# Reworking a nanobody interface, one mutant at a time

The target is the mycothiol-dependent maleylpyruvate isomerase metal-binding domain-containing protein from Intrasporangiaceae.

Target sequence: MTTVTTPGALTDPRPITDLLTPVAAECRRVLEAAADHDWSPRAGDLDWSCSHTAGHVADVLFSYAVQVVARPVDSYLPMEVTVEPSATPDGLVRSVVTCTELLRLACGAAPVGVRAWHPAGMADAEGFAAMGVVEVLVHTHDITSGLGLDWAPPPDLSAPVVTRLFPDAPAGDPAQVLLWCCGRAALPDRPRLETWRWDPTVRR

Starting nanobody, the first lead (both chains are numbered sequentially): QVQLVESGGGLVQPGRSLRLSCAASGYTVGSLRSAWYRQAPGKQRELVASIRRTGEINYADSVKGRFTISRDNGKNTVYLQMNSLKPEDTAVYYCNVDWYSYWGQGTQVTVSS

Backbone model:
Amino acid sequence: MTTVTTPGALTDPRPITDLLTPVAAECRRVLEAAADHDWSPRAGDLDWSCSHTAGHVADVLFSYAVQVVARPVDSYLPMEVTVEPSATPDGLVRSVVTCTELLRLACGAAPVGVRAWHPAGMADAEGFAAMGVVEVLVHTHDITSGLGLDWAPPPDLSAPVVTRLFPDAPAGDPAQVLLWCCGRAALPDRPRLETWRWDPTVRR
Amino acid sequence: QVQLVESGGGLVQPGRSLRLSCAASGYTVGSLRSAWYRQAPGKQRELVASIRRTGEINYADSVKGRFTISRDNGKNTVYLQMNSLKPEDTAVYYCNVDWYSYWGQGTQVTVSS
Repeated sequence: MTTVTTPGALTDPRPITDLLTPVAAECRRVLEAAADHDWSPRAGDLDWSCSHTAGHVADVLFSYAVQVVARPVDSYLPMEVTVEPSATPDGLVRSVVTCTELLRLACGAAPVGVRAWHPAGMADAEGFAAMGVVEVLVHTHDITSGLGLDWAPPPDLSAPVVTRLFPDAPAGDPAQVLLWCCGRAALPDRPRLETWRWDPTVRR
Repeated sequence: QVQLVESGGGLVQPGRSLRLSCAASGYTVGSLRSAWYRQAPGKQRELVASIRRTGEINYADSVKGRFTISRDNGKNTVYLQMNSLKPEDTAVYYCNVDWYSYWGQGTQVTVSS
């Protein structure tokens, strides 16, 4: 078609999609520095090792990119990625970073008005990007906890996804609020959640 | 939205079998990873078996050869066939879907003479 008949439609701001780049950079910085650690301990309170958790993040990010491109209305596609059992921590980090970039590219190319299925509801590209940011940040917290490292998600990377995915989130430091929303931590006046939900749907 | 209802638990003698069912609604069973977890009193919840949407299956070492996970898309149900039950299998069994996202209420399995 000749005209980008709605140039704004193809260039509409995608601030959360843009966050995937610095999110990948922070994940790389933190986890590459720990590549010589033993990654067999459990990641935080998960029943997965740090290695398994990183593989999970790569698979989820890949699956989100697939959803944005394929735009199914009722399911994920019947494909997943798995990491090799022999994958080193460096290989796992590279895989997470690569799949974060795949999601960024898919979300950046998506036309305005795209919707795709997620179990939490039909989401747009910014919704999938936001879930991707949460997957990287929160599971990096799980992994660094399992490795005995002191790390928290950066507040400036946390705030936009809290706003986008957790409309009932309390006020407070965005990193601590993100961890609370995802059941990882208590806040001073709120106990840790045993269950949690996000909302990636498009809200008016 | 996604709802999971477990059934099939009970009291059985060692060496016997049970089949747990997890009836799902709000999604098509084959489109998400399904898993069974269990939690015995005073212990951490542990993965028992999982089936990914691609069909790849994984079992905990303690149940390999005795337990079988399966799904039936026509009935929108996930199963755990538990053979050769041991007292160590006594626990509340939970159906889980989409990694840690959705959980059933649990069904008690007690293996006791």

Every structure and every outcome below is computed; none has been tested at the bench.

## R53Q with D98V

The first mutant carries R53Q in CDR2 and D98V in CDR3. In the lead, binder R53 hydrogen-bonds to target S63 and to the backbone of L77 and M79, lies against Y76 and E80, and forms a salt bridge with E80. Binder D98 only grazes P119.

The mutant ranks far lower, and the lead stands. The model gives no reliable placement for it, so no new contacts can be read. Glutamine is polar but uncharged, so losing the charge opposite E80 may contribute, though the pair cannot be separated here.

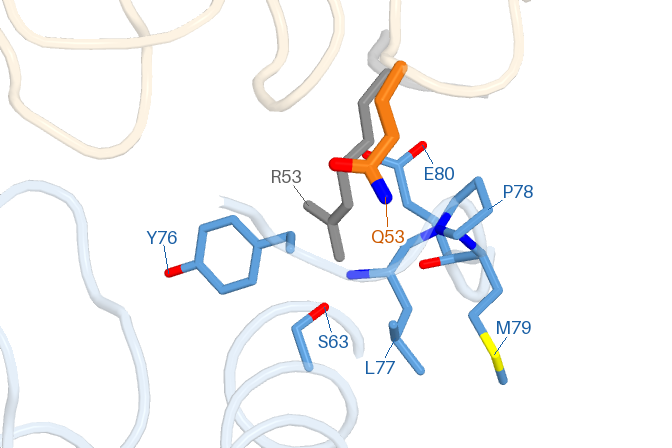
Binder R53 (gray) and its replacement Q53 (orange), laid onto the earlier design's pose, near target S63, Y76, L77, M79 and E80 (blue). The close-ups each come from a single predicted structure, whose polar contacts are dashed; the text follows the consensus of the predictions, so the two can differ.

## R52E with Y100V

This mutant combines R52E in CDR2 with Y100V in CDR3. Binder R52 forms salt bridges with target D59 and E80. Binder Y100 rests on L46, D47 and W48, and hydrogen-bonds to D47 through both its side chain and its backbone.

The pair is predicted to be severely damaging, and the lead is kept. Again the modelled interface is too uncertain to read. A likely factor is charge: E52 would put a negative group where R52 faces two acids.

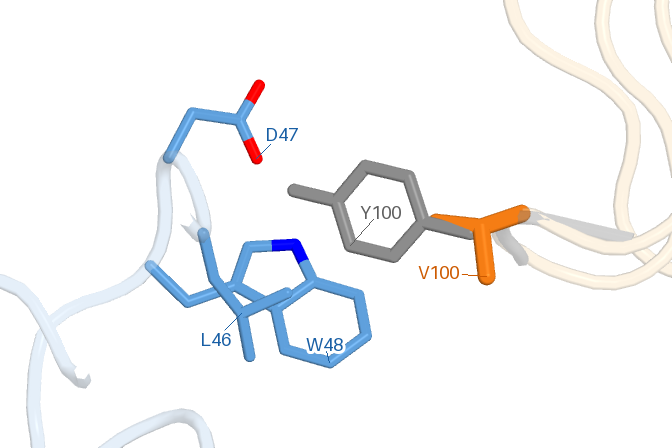
Y100->V, laid onto the earlier design's pose, near target L46, D47 and W48.

## D98L

Here D98->L is made alone. The aspartate has only a slight contact with target P119, so little direct binding seems to be at stake.

Even so, predicted affinity is far lower, and the lead does not change. With no dependable pose for L98, the contacts do not explain the size of the loss.

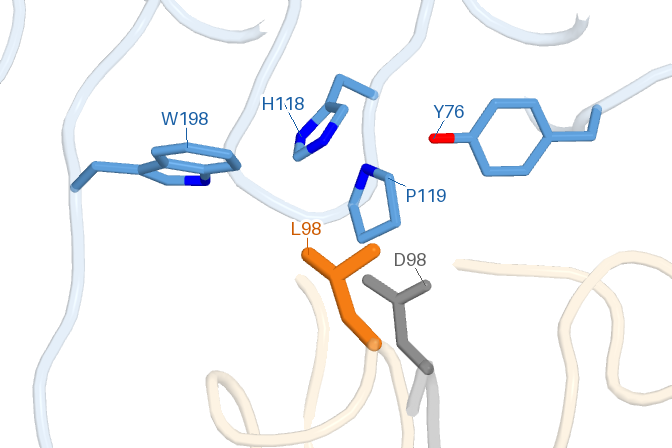
D98->L near target Y76, H118, P119 and W198.

## S31R with W99F

S31->R in CDR1 is paired with W99->F in CDR3. Binder S31 sits against target S75, while W99 covers W48 and H56.

The mutant ranks far lower, so the lead is retained. Its new contacts cannot be assigned with confidence. Phenylalanine keeps an aromatic ring but is smaller than tryptophan, which may leave W48 and H56 less well covered; the long, charged R31 could equally be at fault.

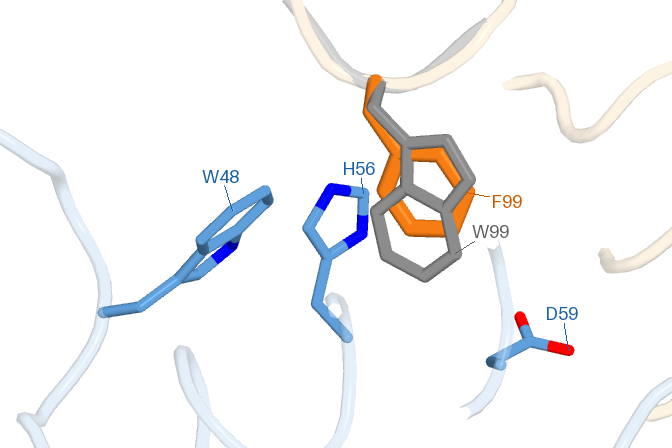
W99->F near target W48, H56 and D59.

## R53K

R53->K keeps the positive charge at this CDR2 position. The arginine it replaces reaches S63, Y76, E80 and the backbone of L77 and M79 on the target.

The substitution is predicted to impair binding greatly, and the lead remains in place. K53 has no trustworthy modelled position. Lysine can form fewer simultaneous hydrogen bonds than arginine, so charge alone is probably not enough here.

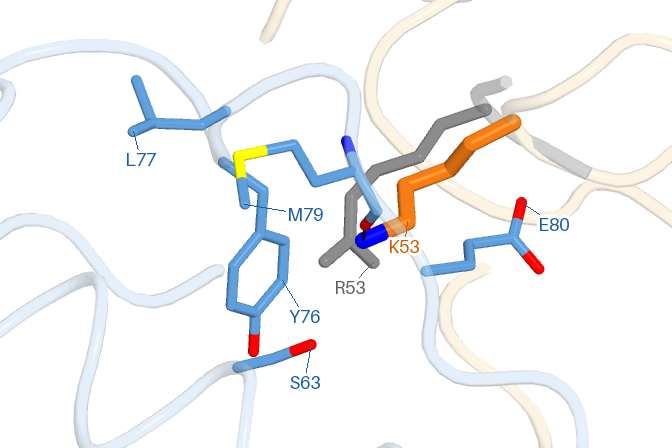
R53->K near target S63, Y76, L77, M79 and E80.

## R52L

R52->L replaces a charged side chain with a greasy one. In the lead, R52 pairs with both D59 and E80 of the target.

Predicted affinity falls far below that of the lead, which carries on unchanged. No clear set of contacts emerges for L52. Leucine cannot form a salt bridge or a side-chain hydrogen bond, a plausible handicap beside two acids.

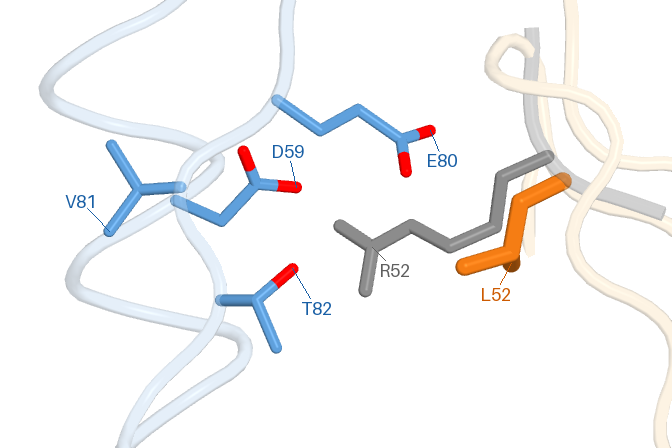
R52->L near target D59, E80, V81 and T82.

## E56I with Y100E

This mutant joins E56->I in CDR2 to Y100->E in CDR3. Binder E56 makes only a marginal contact with target T82. Y100 lies on L46, D47 and W48 and hydrogen-bonds to D47.

The pair is predicted to be advantageous: the mutant ranks higher and becomes the current lead. E100 gives up the D47 contacts and forms a salt bridge with target R184, while I56 has no lasting contact. R53 loses its salt bridge with E80 but keeps its other bonds. The new pairing of opposite charges is a likely source of the gain, although the two substitutions are not tested apart.

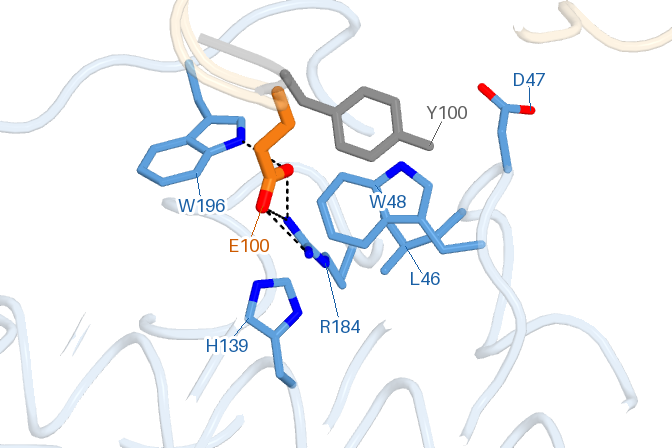
Y100->E near target D47, W48, R184 and W196.

## R53H

R53->H is made in the new lead, where the arginine still bonds to S63 and to the backbone of L77 and M79, and touches Y76 and E80.

The mutant ranks far lower, and the lead holds. H53 keeps the hydrogen bonds to the backbone of L77 and M79 but loses S63, Y76 and E80. Elsewhere, the backbone hydrogen bond from binder S101 to target R197 disappears. Histidine is shorter than arginine, which probably limits how many of these partners it can reach.

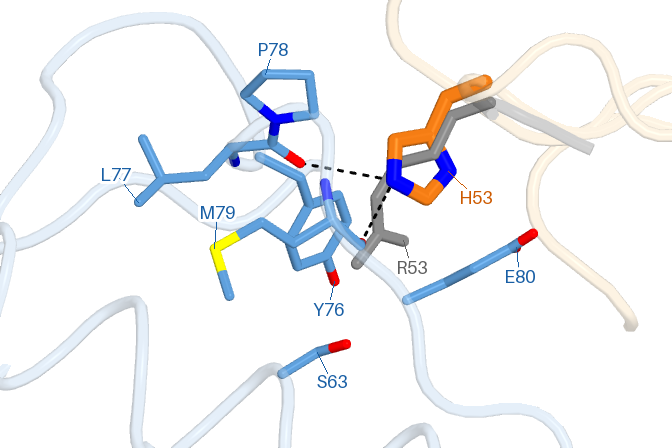
R53->H near target S63, Y76, L77, M79 and E80.

## T54K

T54->K enlarges a small CDR2 side chain that nestles against target M79 and E80 and hydrogen-bonds to E80.

This is predicted to be strongly damaging, and the lead is unchanged. K54 still lies against E80, but the hydrogen bond and the M79 contact are gone, and neighboring R53 loses its bond to the backbone of L77. The longer side chain may disturb a closely fitted spot, at a cost that its attraction to E80 does not repay.

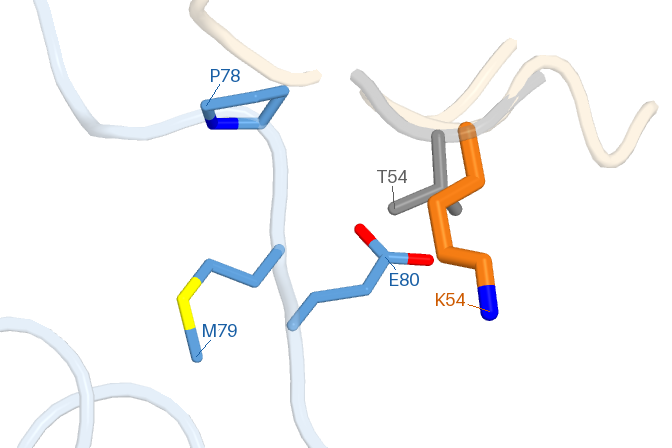
T54->K near target P78, M79 and E80.

## R52Y

R52->Y exchanges the arginine that pairs with target D59 and E80 for a neutral aromatic residue.

The substitution is predicted to be tolerated: the mutant ranks about level with the lead, which is therefore kept. Y52 hydrogen-bonds to target H52 and still rests on E80, while binder W99 gains a hydrogen bond to H56. These polar contacts may offset the lost salt bridges.

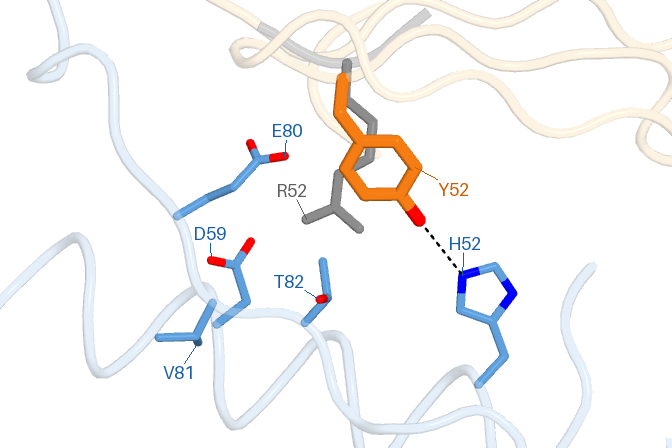
R52->Y near target H52, D59 and E80.

## D98F with S101N

Two CDR3 substitutions come together, D98->F and S101->N. D98 brushes target P119, and S101 hydrogen-bonds to R197 through its backbone.

The mutant ranks far lower, and the lead survives. Yet F98 now lies on Y76, N101 on W196, and binder V2 on P119. The backbone bond to R197 is lost, but that alone hardly accounts for so large a drop; the contacts leave it unexplained.

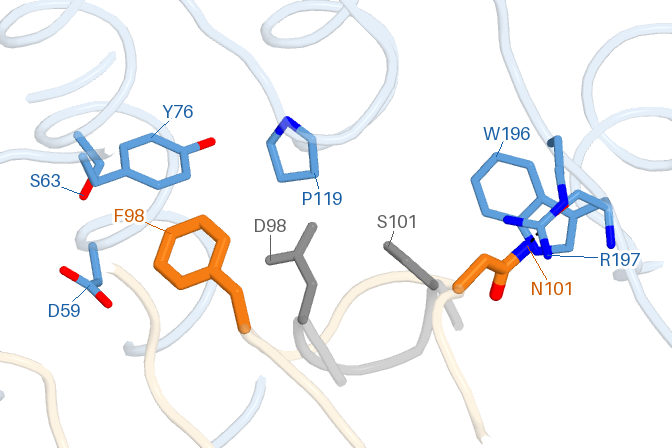
D98->F and S101->N near target Y76, P119, W196 and R197.

## S31D with Y102H

S31->D in CDR1 is combined with Y102->H in CDR3. S31 sits on target S75; Y102 covers P119 and R197.

Predicted affinity is far lower, and the lead stays. D31 makes only faint contact with D74, S75 and Y76. H102 keeps P119 but loses R197. V2 and W103 of the binder pick up P119 and T195, while R53 loses its bond to the L77 backbone and T54 its contact with M79. Negative D31 near negative D74 is one plausible problem, but the pair leaves the blame shared.

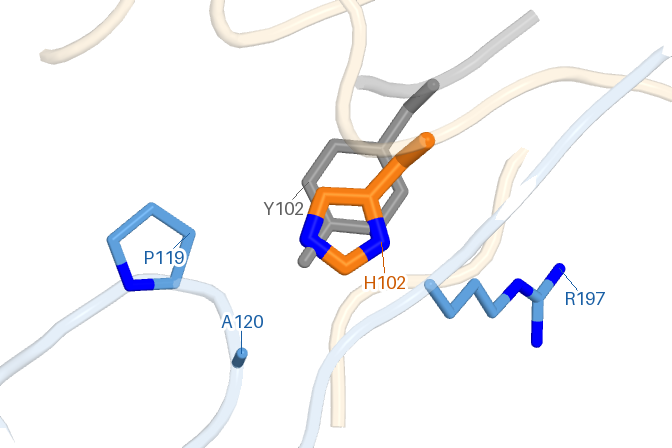
Y102->H near target P119, A120 and R197.

## S31L

S31->L tests a larger, greasy side chain at the CDR1 position that rests against target S75.

The substitution is predicted to be highly damaging, so the lead is retained. The model cannot settle L31 into a dependable interface. Leucine is bulkier than serine and cannot hydrogen-bond through its side chain, a likely mismatch beside polar S75.

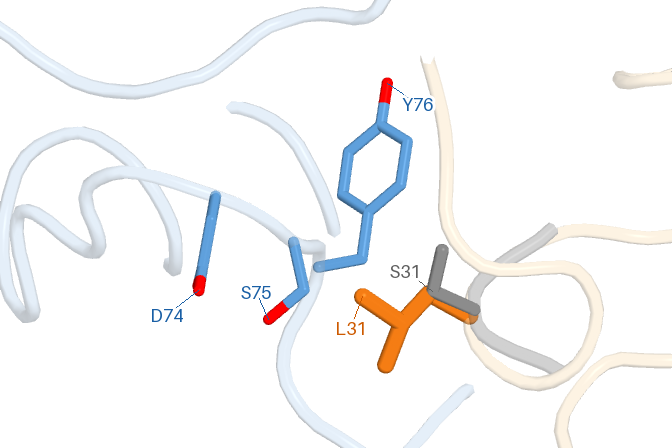
S31->L, laid onto the earlier design's pose, near target D74, S75 and Y76.

## S101H

S101->H places an aromatic ring in CDR3 where serine offers only a backbone hydrogen bond to target R197.

The mutant ranks higher and becomes the current lead. H101 gives up the R197 bond and lies against W196 and W198. Contact between aromatic rings probably accounts for the predicted improvement.

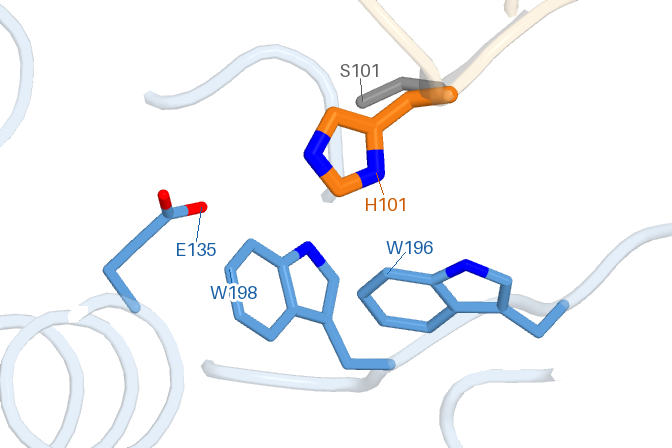
S101->H near target W196 and W198.

## S31D with Y102P

S31->D returns, now in the new lead and alongside Y102->P. The residues replaced touch target S75 (S31) and P119 and R197 (Y102).

The pair is predicted to impair binding severely, and the lead remains. Neither new residue has a reliable modelled position. Proline lacks tyrosine's aromatic ring, which may weaken the cover over P119 and R197, but D31 could contribute as much.

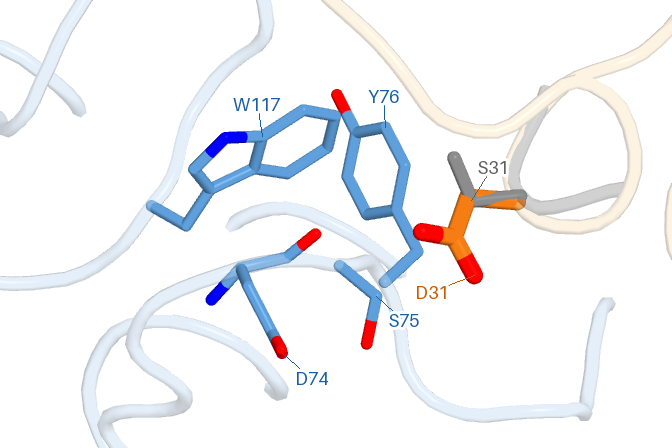
S31->D, laid onto the earlier design's pose, near target D74, S75, Y76 and W117.

## R53D with I56L

The last mutant pairs R53->D with I56->L, both in CDR2. R53 bonds to target S63 and to the backbone of L77 and M79; I56 lightly touches E80.

It ranks far lower, and the lead is not replaced. D53 only skims Y76 and L77, although L56 now rests on E80. Binder Q44 and R45 gain contacts with R42, and T54 with P78, while S31 loses S75 and W99 loses H52. The loss of arginine's hydrogen bonds is the likeliest cause, and the new contacts do not make up for it.

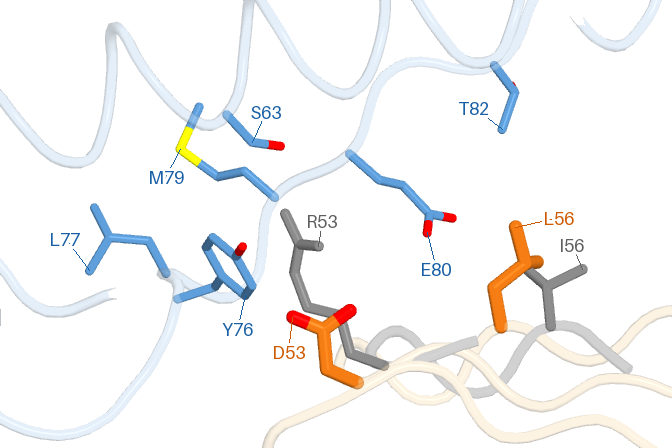
R53->D and I56->L near target S63, Y76, L77, M79 and E80.

## The final design

The best design carries E56->I, Y100->E and S101->H, and it ranks far above the starting nanobody.

Final sequence: QVQLVESGGGLVQPGRSLRLSCAASGYTVGSLRSAWYRQAPGKQRELVASIRRTGIINYADSVKGRFTISRDNGKNTVYLQMNSLKPEDTAVYYCNVDWEHYWGQGTQVTVSS

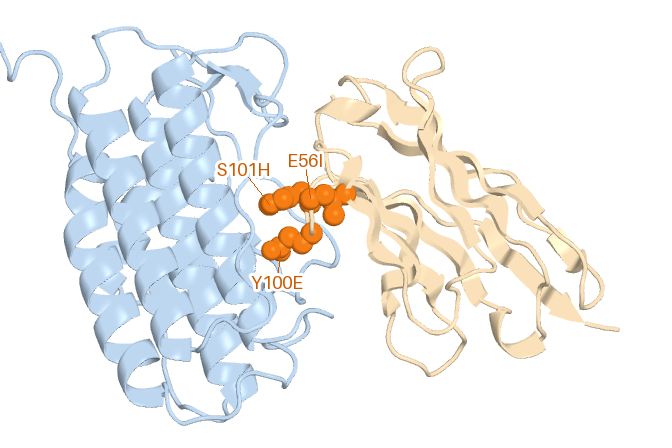
The whole final complex, with the target in pale blue, the binder in pale orange and the substituted side chains as orange spheres.

## What this target wants from a binder

The predictions favor arginine at position 53 most clearly. It bonds to S63 and to the backbone of L77 and M79, and lysine and histidine, each tried alone, both rank far lower. Position 52, facing D59 and E80, accepts arginine or tyrosine but not leucine; an acid there looks unwise, though it was tried only in a pair. Position 54 favors small, polar threonine over lysine.

In CDR3, position 101 favors histidine, whose ring meets W196 and W198. Glutamate at 100 suits the positive charge of R184, but it arrived with E56->I, so its share of the gain is unproven. Keep D98: leucine alone is strongly disfavored there, for reasons the contacts do not show. Aromatic W99 and Y102 are sensible to keep, although their replacements were tested only in pairs.

In CDR1, serine at 31 is preferred to leucine, and the pairs containing arginine or aspartate also fare badly. Overall, the predictions favor matching charge to each patch, placing aromatic rings by the tryptophans, and avoiding bulk where a small side chain already fits.